Scientist: How can a small binder cover both a greasy helix face and a proline-rich loop studded with charges? That is the problem posed by this site on a DUF721 domain-containing protein from Neisseriaceae.

The target sequence is: MSKPLPKFVSDELLTGLQKLMMLRLEGAPPADGIKLTASVWVEAIASVNISWAEQLDKGRITAGFTRLFAEIERWPTPKMLIRCLPPRPEPPKLEHKRQLTPEEEARGRENLKKLYQIIAEIFERKKQW

The starting minibinder, 63 residues in three helices, is: SSMAEDLDELIDVFARNLDRPDIQRKAMERFAAKYNLSYKDAEKIRKAVRELGKNRAAENAQQ

Backbone model:
């Protein structure tokens, strides 16, 4: 069962569809059909298993439409928009790149083994639920 | 605190801050420095902690 789309998602979708109408592509709906078209696209996008979060997803639909504008020759499907979504922002990679002494490296390898043991124990408990 | 306790706290920080990658990164960097993890090994642990944090957040939401 699909969840209702957050407002920022539906706003970006509506704005993108309005821009798409301006391209006058083959297969485009008539201008007076934009509200019905938008409602169908909202339903289609809502059926996709994406847990939309403003902090992670704001601007992704807008960027997806921008990619579509550059690539399409005919009126697109909602699935084509989903394929064009940029990925969510990746967290910055860890910045800690100082060189470790050989003693520190040996300690780190020992610690890594212990960490994997602890992590494995956590996963074993979850399997037993 | 022990390594197991530090790891549990790290998972908790991730679970409470799934939408804050900046907080996750800083917590992971401090943890990696404490235990002398190389960059590559710290990234492996971060990925595991992220999955454990998502699971814990889902469990907490059900209570």
């Amino acid at each position: 069962m699909s969840k209702p789309l957050p407002k920022f998602v539906s706003d970006e979708l509506l704005t993108g569809l309005q821009k798409l109408m301006m391209l006058r592509l083959e297969g485009a709906p008539p201008a007076d059909g934009i509200k019905l078209t938008a409602s169908v696209w909202v339903e289609a996008i809502a059926s996709v298993n994406i847990s939309w979060a403003e902090q992670l997803d704001k601007g992704r639909i807008t960027a997806g439409f921008t990619r579509l504008f550059a690539e399409i020759e005919r009126w697109p499907t909602p699935k084509m928009l989903i394929r064009c979504l940029p990925p969510r922002p990746e967290p910055p990679k860890l910045e800690h790149k100082r060189q470790l002494t050989p003693e520190e490296e040996a300690r780190g390898r020992e610690n890594l083994k212990k960490l994997y043991q602890i992590i494995a124990e956590i996963f074993e408990r979850k399997k037993q639920w | 605190s022990s390594m197991a306790e530090d790891l549990d706290e790290l998972i908790d920080v991730f679970a409470r801050n799934l939408d804050r990658p900046d907080i996750q990164r800083k917590a992971m960097e401090r943890f990696a420095a404490k235990y002398n993890l190389s960059y590559k090994d710290a990234e492996k642990i971060r990925k595991a902690v992220r999955e454990l944090g998502k699971n814990r957040a889902a469990e907490n939401a059900q209570q």

Colleague: The structures and binding effects here are all computed predictions, not measurements. At the start, binder Met3, Leu7, Phe31, Leu37, Ile45 and Leu52 cover the target's helical face from Asn111 to Phe123. Binder helix 2 meets the target loop around Pro91, Leu94 and Glu95. Each candidate is made from, and compared with, the best design so far, called the reference.

Scientist: What happens with Ala4 to Arg, Leu7 to Glu and Lys44 to His in the binder?

Colleague: They are expected to hurt, so the start remains the reference. Ala4 and Leu7, in helix 1, rest against target Ile118, with Leu7 also reaching Leu115, while Lys44 only grazes the target. The candidate has no reliable placement. Charges may suit this greasy patch poorly, but no mutation is isolated.

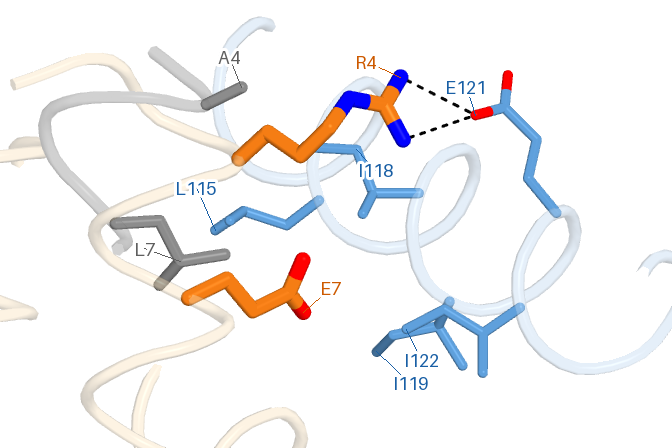
Leu7 to Glu and Ala4 to Arg near target Leu115 and Ile118, with old side chains gray, new ones orange and target residues blue. In every panel, a dashed line is a polar contact in that particular model; the text goes by what most predictions agree on, which may be fewer bonds.

Scientist: And Lys54 to Ala, in helix 3?

Colleague: That is expected to help, and it becomes the reference. Lysine has no lasting contact, while alanine brushes target Ser51, Ala53, Leu56 and Arg88. Binder Pro21, Arg25 and Glu43 gain contacts along the target loop. Removing a long, positive side chain near Arg88 plausibly lets the helix settle.

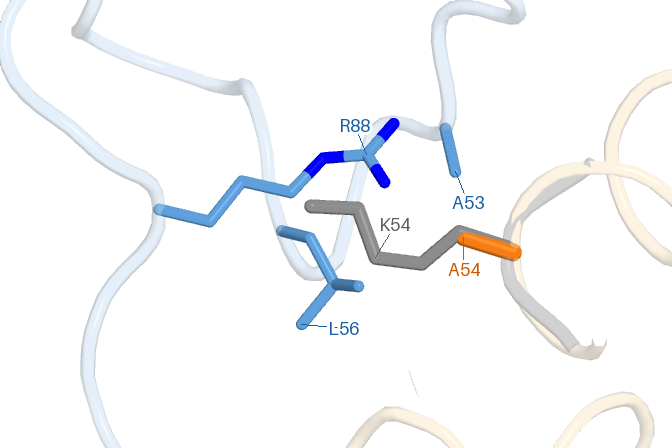
Lys54 to Ala near target Ala53, Leu56 and Arg88, with the old binder laid onto the new pose.

Scientist: What about Ala42 to Arg, Leu52 to Lys and Ala54 to Tyr?

Colleague: These helix 3 mutations are expected to hurt badly and are dropped. Leu52 normally covers target Ile122 and Phe123, and both alanines just skim the target. No dependable complex emerges, so I can only infer that charge on the hydrophobic patch or bulk at the small positions interferes.

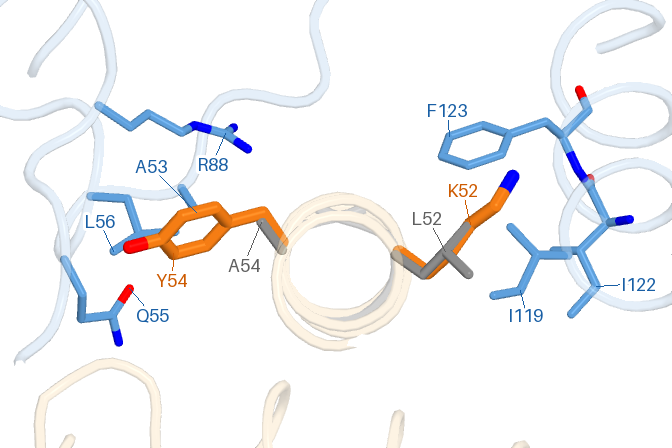
Ala54 to Tyr and Leu52 to Lys, overlaid on the reference pose near target Leu56, Arg88, Ile122 and Phe123.

Scientist: How do Leu18 to Asp, Ala42 to Tyr and Glu43 to Met fare?

Colleague: They are expected to hurt greatly, so the reference stands. There, binder loop residue Leu18 touches target Gln55, Ala42 lies near target Leu94, and Glu43 hydrogen-bonds to that leucine's backbone. A methionine side chain is a poor hydrogen-bond partner and tyrosine may crowd the loop, but the new contacts are uncertain.

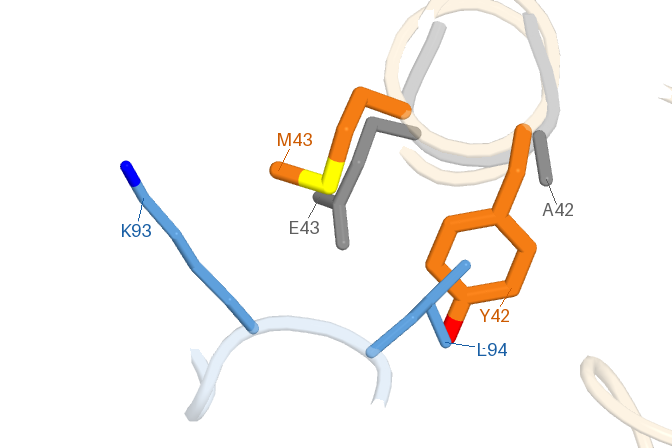
Glu43 to Met and Ala42 to Tyr, overlaid on the reference pose near target Lys93 and Leu94.

Scientist: Take Arg25 to Lys, Arg46 to Gln and Asn55 to Lys.

Colleague: Together they are expected to help, and all are carried forward. In helix 2, Lys25 forms a salt bridge with target Glu95, which the reference's arginine merely touches. In helix 3, Gln46 keeps target Pro91 but releases Leu94, while Lys55 reaches beyond target Ser51 to Phe123 and Lys126, perhaps using its hydrocarbon stem. Binder Glu51 also pairs with target Arg88. The credit cannot be divided.

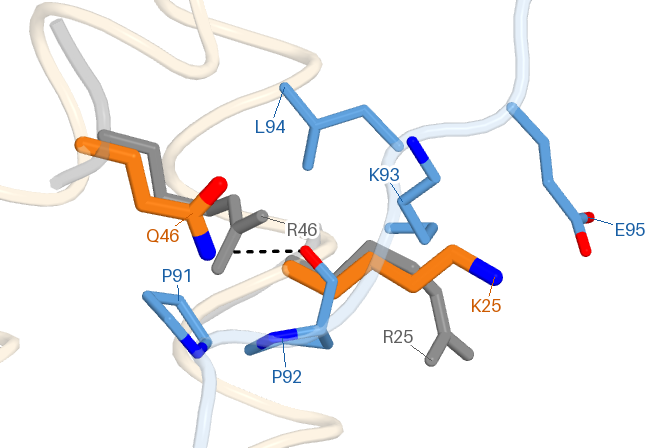
Arg25 to Lys and Arg46 to Gln beside target Pro91 through Glu95.

Scientist: What does Tyr39 to Lys do?

Colleague: It is expected to make little difference, and tyrosine stays. Early in helix 3, the ring meets target Leu94, Glu95 and His96, whereas lysine retains only His96. The ring's extra contacts seem dispensable.

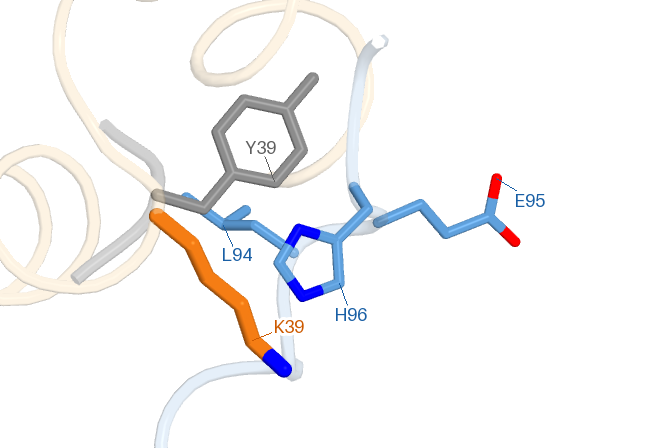
Tyr39 to Lys near target Leu94, Glu95 and His96.

Scientist: And Glu59 to Gln?

Colleague: No real change is expected, so Glu59 remains. Its salt bridge to target Lys126 fades to a glancing touch with glutamine, while binder Gln62 gains target Lys3. This ion pair near the binder's end may be worth little, as is common where water competes.

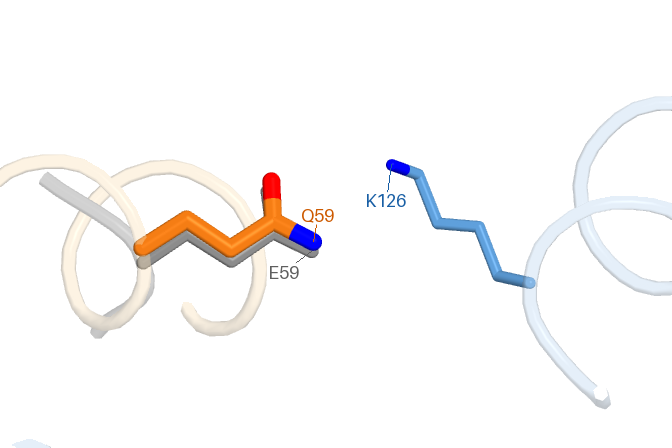
Glu59 to Gln beside target Lys126.

Scientist: Consider Ser38 to Thr, Ala42 to Gln and Arg50 to Gln.

Colleague: That set is expected to hurt severely and is not kept. Position 38 still grazes target Leu100, and position 42 loses its faint touch on Leu94. Arg50, in helix 3, lies against target Leu56 and Pro91 and hydrogen-bonds to Pro89's backbone; glutamine holds none of these. The bridge from binder Lys25 also disappears, so several losses may contribute.

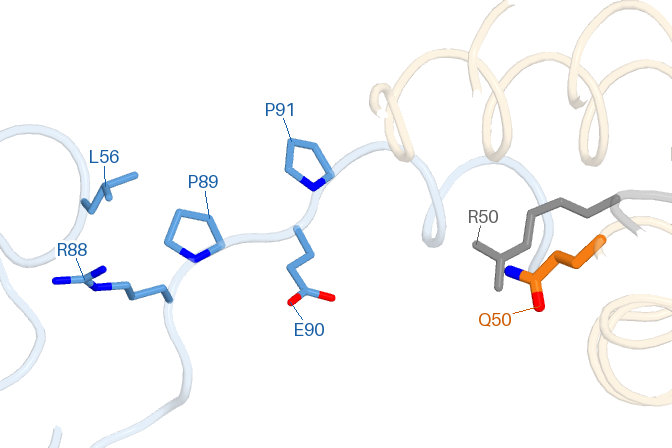
Arg50 to Gln near target Leu56, Pro89 and Pro91.

Scientist: What of Met3 to Gln, Ile11 to Phe and Leu18 to Tyr?

Colleague: They are expected to hurt a great deal, leaving the reference unchanged. Gln3 keeps target Leu115 and Ile118 but loses methionine's contacts with Asn111 and Lys114. Phe11 gives up a faint touch on target Ile122. Tyr18 adds target Glu54 and a hydrogen bond to Lys58, which apparently cannot offset the losses.

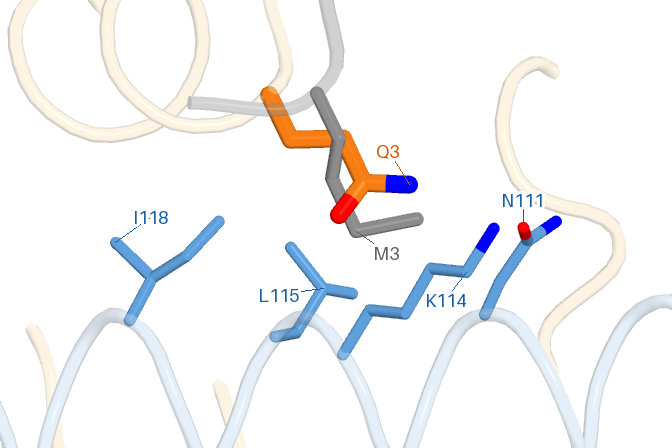
Met3 to Gln near target Asn111, Lys114, Leu115 and Ile118.

Scientist: How about Phe31 to Tyr, Leu37 to Pro and Arg50 to Gly?

Colleague: This candidate is expected to hurt sharply and is set aside. Tyr31, in helix 2, still meets target Leu115, but loop residue Pro37 leaves target Leu112 and Leu115 for Leu100. Gly50 loses all of arginine's contacts. Proline's rigidity and glycine's flexibility could also disturb the binder's shape.

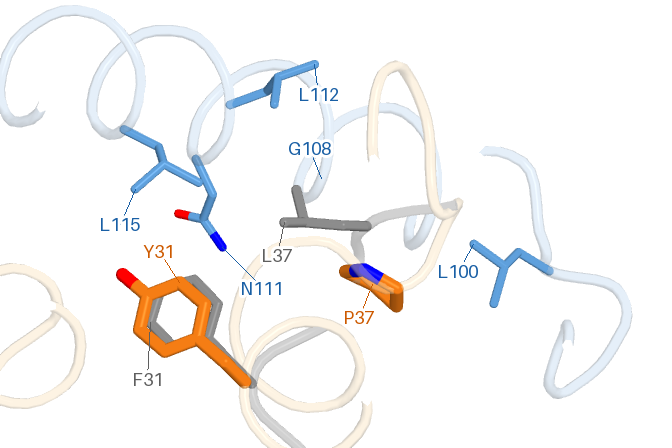
Leu37 to Pro and Phe31 to Tyr near target Leu100, Leu112 and Leu115.

Scientist: And Leu18 to Phe, Ala42 to Phe and Ala54 to Glu?

Colleague: These are expected to hurt, so none is retained. Phe18 makes a backbone hydrogen bond to target Gln55, and Glu54 stays marginal. Phe42 presses on target Leu94 more than alanine does, but binder Glu29 and Glu43 lose their hydrogen bonds to the target backbone. The ring may displace that loop.

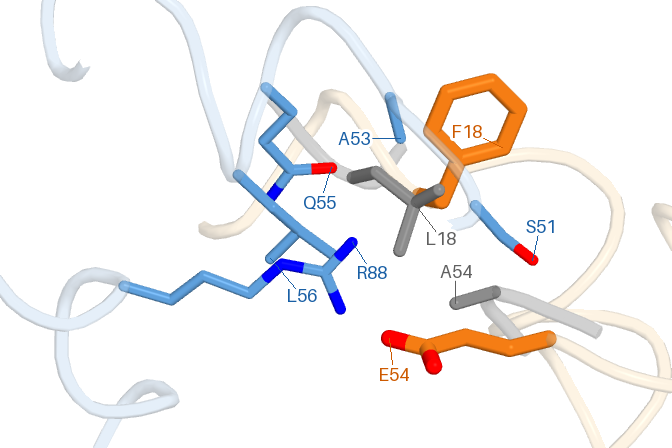
Leu18 to Phe and Ala54 to Glu near target Gln55, Leu56 and Arg88.

Scientist: What does Arg50 to Asn do alone?

Colleague: It is expected to hurt, and arginine stays. Asparagine hardly reaches target Pro91 and loses both Leu56 and the Pro89 hydrogen bond. This single mutation suggests that arginine's reach matters, with a stem for packing and a tip that donates hydrogen bonds.

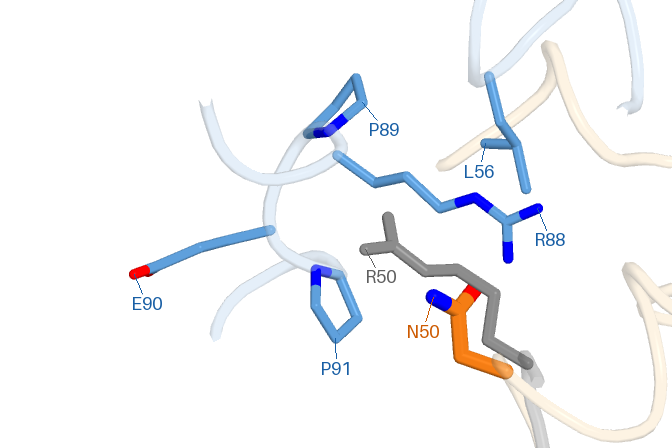
Arg50 to Asn near target Leu56, Pro89 and Pro91.

Scientist: Suppose we have Lys25 to Arg, Asn36 to Leu and Arg50 to Gly.

Colleague: The combination is expected to hurt, and the reference holds. Arg25 keeps the bridge to target Glu95 and adds Leu94, while Leu36 adds target Arg107 to Glu104. Gly50 has no stable contact, making it the likeliest cause, though it is not isolated here.

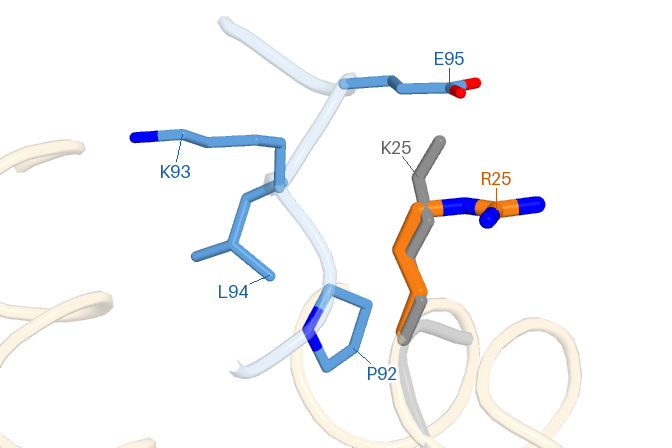
Lys25 to Arg near target Pro92, Leu94 and Glu95.

Scientist: What follows from Phe31 to Met, Leu37 to Trp and Tyr39 to Lys?

Colleague: They are expected to hurt heavily and are discarded. Phe31 and Leu37 normally share target Leu115, but this candidate cannot be placed with confidence. Since Lys39 alone is about neutral, suspicion falls on the other mutations; tryptophan may be too large.

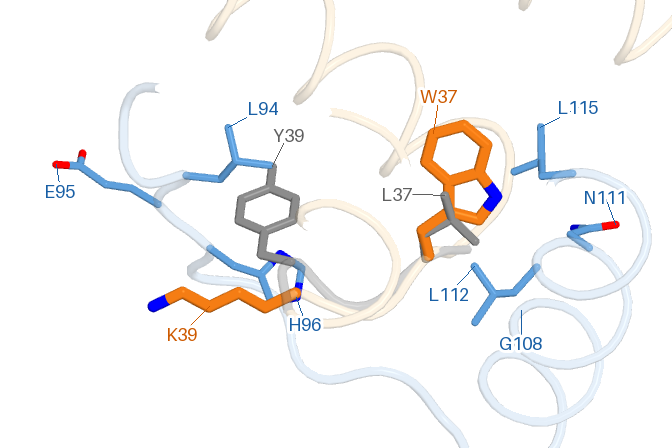
Leu37 to Trp and Tyr39 to Lys, overlaid on the reference pose near target Leu94, His96, Leu112 and Leu115.

Scientist: And Lys25 to Arg, Arg50 to Leu and Lys55 to Asn?

Colleague: That trio is expected to hurt and is not adopted. Arg25 preserves its salt bridge. Leu50 still touches target Leu56 and Pro91 but cannot hydrogen-bond to Pro89. Asn55 bonds to target Ser51 yet loses Phe123 and Lys126. Packing alone may be insufficient at position 50, though the other mutations cloud that reading.

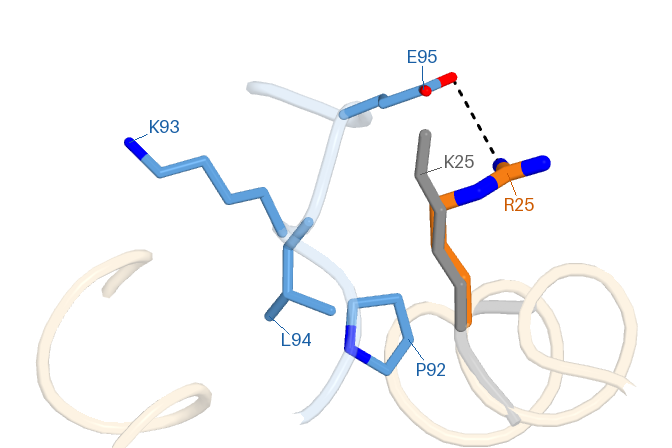
Lys25 to Arg beside target Pro92 through Glu95.

Scientist: How do Leu18 to Phe, Phe31 to Tyr and Leu37 to Lys compare?

Colleague: They are expected to hurt badly, so nothing changes. No trustworthy arrangement emerges. Leu37 ordinarily sits against target Leu112 and Leu115, where burying lysine's charge would probably be costly, but the aromatic mutations may contribute too.

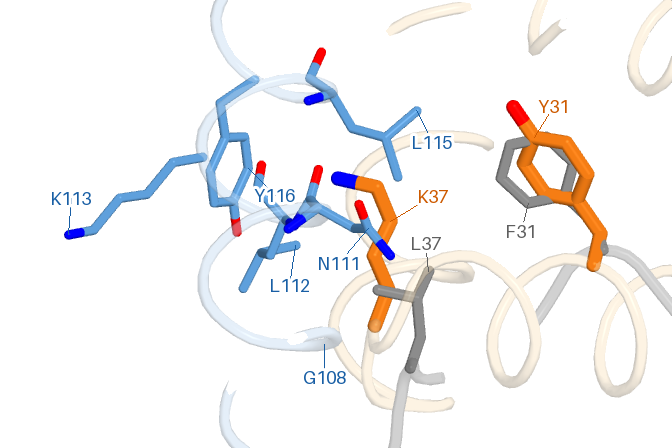
Leu37 to Lys and Phe31 to Tyr, overlaid on the reference pose near target Leu112 and Leu115.

Scientist: What about Gln24 to Lys, Phe31 to Gly and Ala48 to Gln?

Colleague: These are expected to hurt greatly and are left behind. In the reference, Gln24 has no regular partner, Phe31 covers target Leu115, and Ala48 meets target Ile119. The new geometry is unresolved, but removing a ring and adding a polar group could both spoil hydrophobic packing.

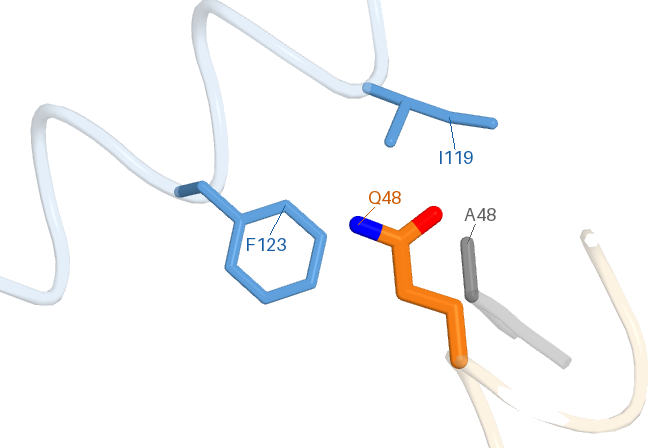
Ala48 to Gln, overlaid on the reference pose near target Ile119 and Phe123.

Scientist: Consider Asn36 to Leu, Glu43 to Arg and Glu59 to Asp.

Colleague: This set is expected to help and becomes the reference. Loop residue Leu36 keeps target Glu104 and adds Arg107. Arg43 trades glutamate's hydrogen bond to the target's Leu94 backbone for bonds to those of Pro91 and Pro92, plus a salt bridge with Glu90. Asp59 pairs with target Lys3 instead of Lys126. Some contact with target Ile119 and Phe123 is lost. Arginine seems well matched to the loop's carbonyls and acid, but no candidate isolates it.

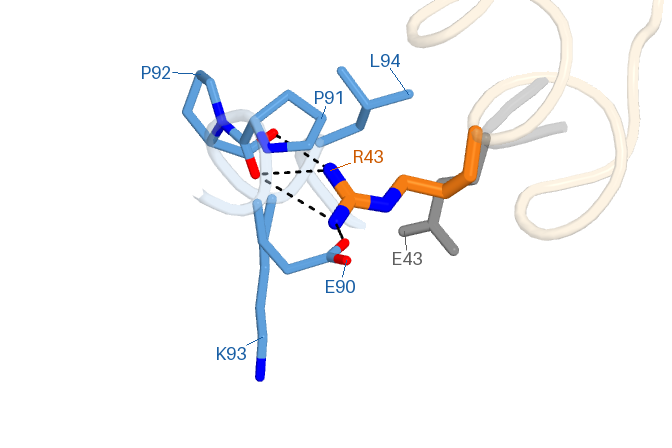
Glu43 to Arg near target Glu90, Pro91, Pro92 and Leu94.

Scientist: And Glu29 to Val, in helix 2?

Colleague: It is expected to hurt, so glutamate stays. Despite lying near the like charge of target Glu95, Glu29 hydrogen-bonds to its backbone and touches Leu94. Valine keeps only Leu94, and binder Lys25 loses target Pro92. Those interactions seem to outweigh any repulsion, and valine is also less suited to helices.

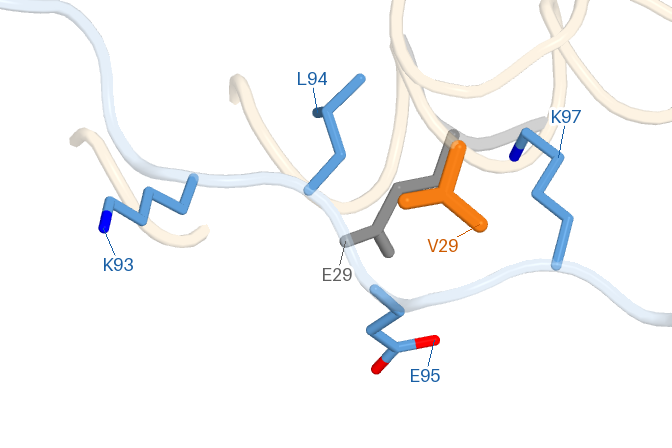
Glu29 to Val near target Leu94 and Glu95.

Scientist: Which design comes out best overall?

Colleague: The one carrying Lys25, Leu36, Arg43, Gln46, Ala54, Lys55 and Asp59. It is predicted to bind far better than the start, with a confidently modelled interface.

Its sequence is: SSMAEDLDELIDVFARNLDRPDIQKKAMERFAAKYLLSYKDARKIQKAVRELGAKRAADNAQQ

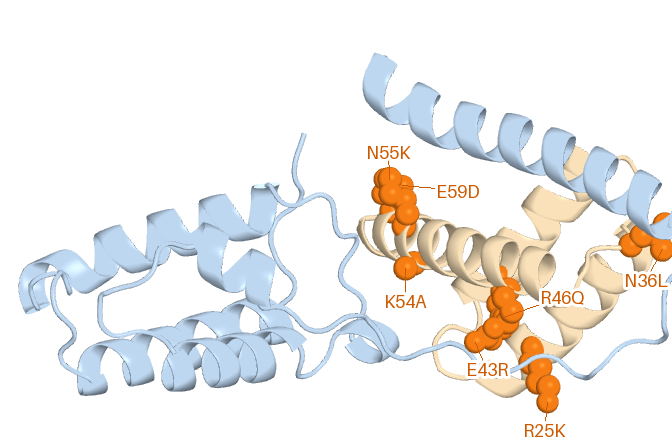
The whole final complex, with the target pale blue, the binder pale orange and side chains that differ from the start as orange spheres.

Scientist: So what does this target want from a binder?

Colleague: The predictions favor hydrophobic cover for the target's helical face, supplied by binder Met3, Leu7, Phe31, Leu37, Ile45 and Leu52, although that evidence comes from contacts and combined mutations. Along the target loop, they favor long polar side chains that reach its backbone: Arg50 and Glu29, each supported by a single mutation, and probably Arg43. Lys25 and Lys55 belong to a favored set, and alanine is preferred to lysine at 54. Positions 39 and 59 appear more tolerant.

They argue against charges facing the hydrophobic patch, against shortening Arg50, and against giving up Glu29's hydrogen bond just to remove a like charge. Every candidate that replaces Leu37 or enlarges Ala42 is also expected to hurt, always alongside other mutations, so the predictions favor leucine at 37 and a small side chain at 42.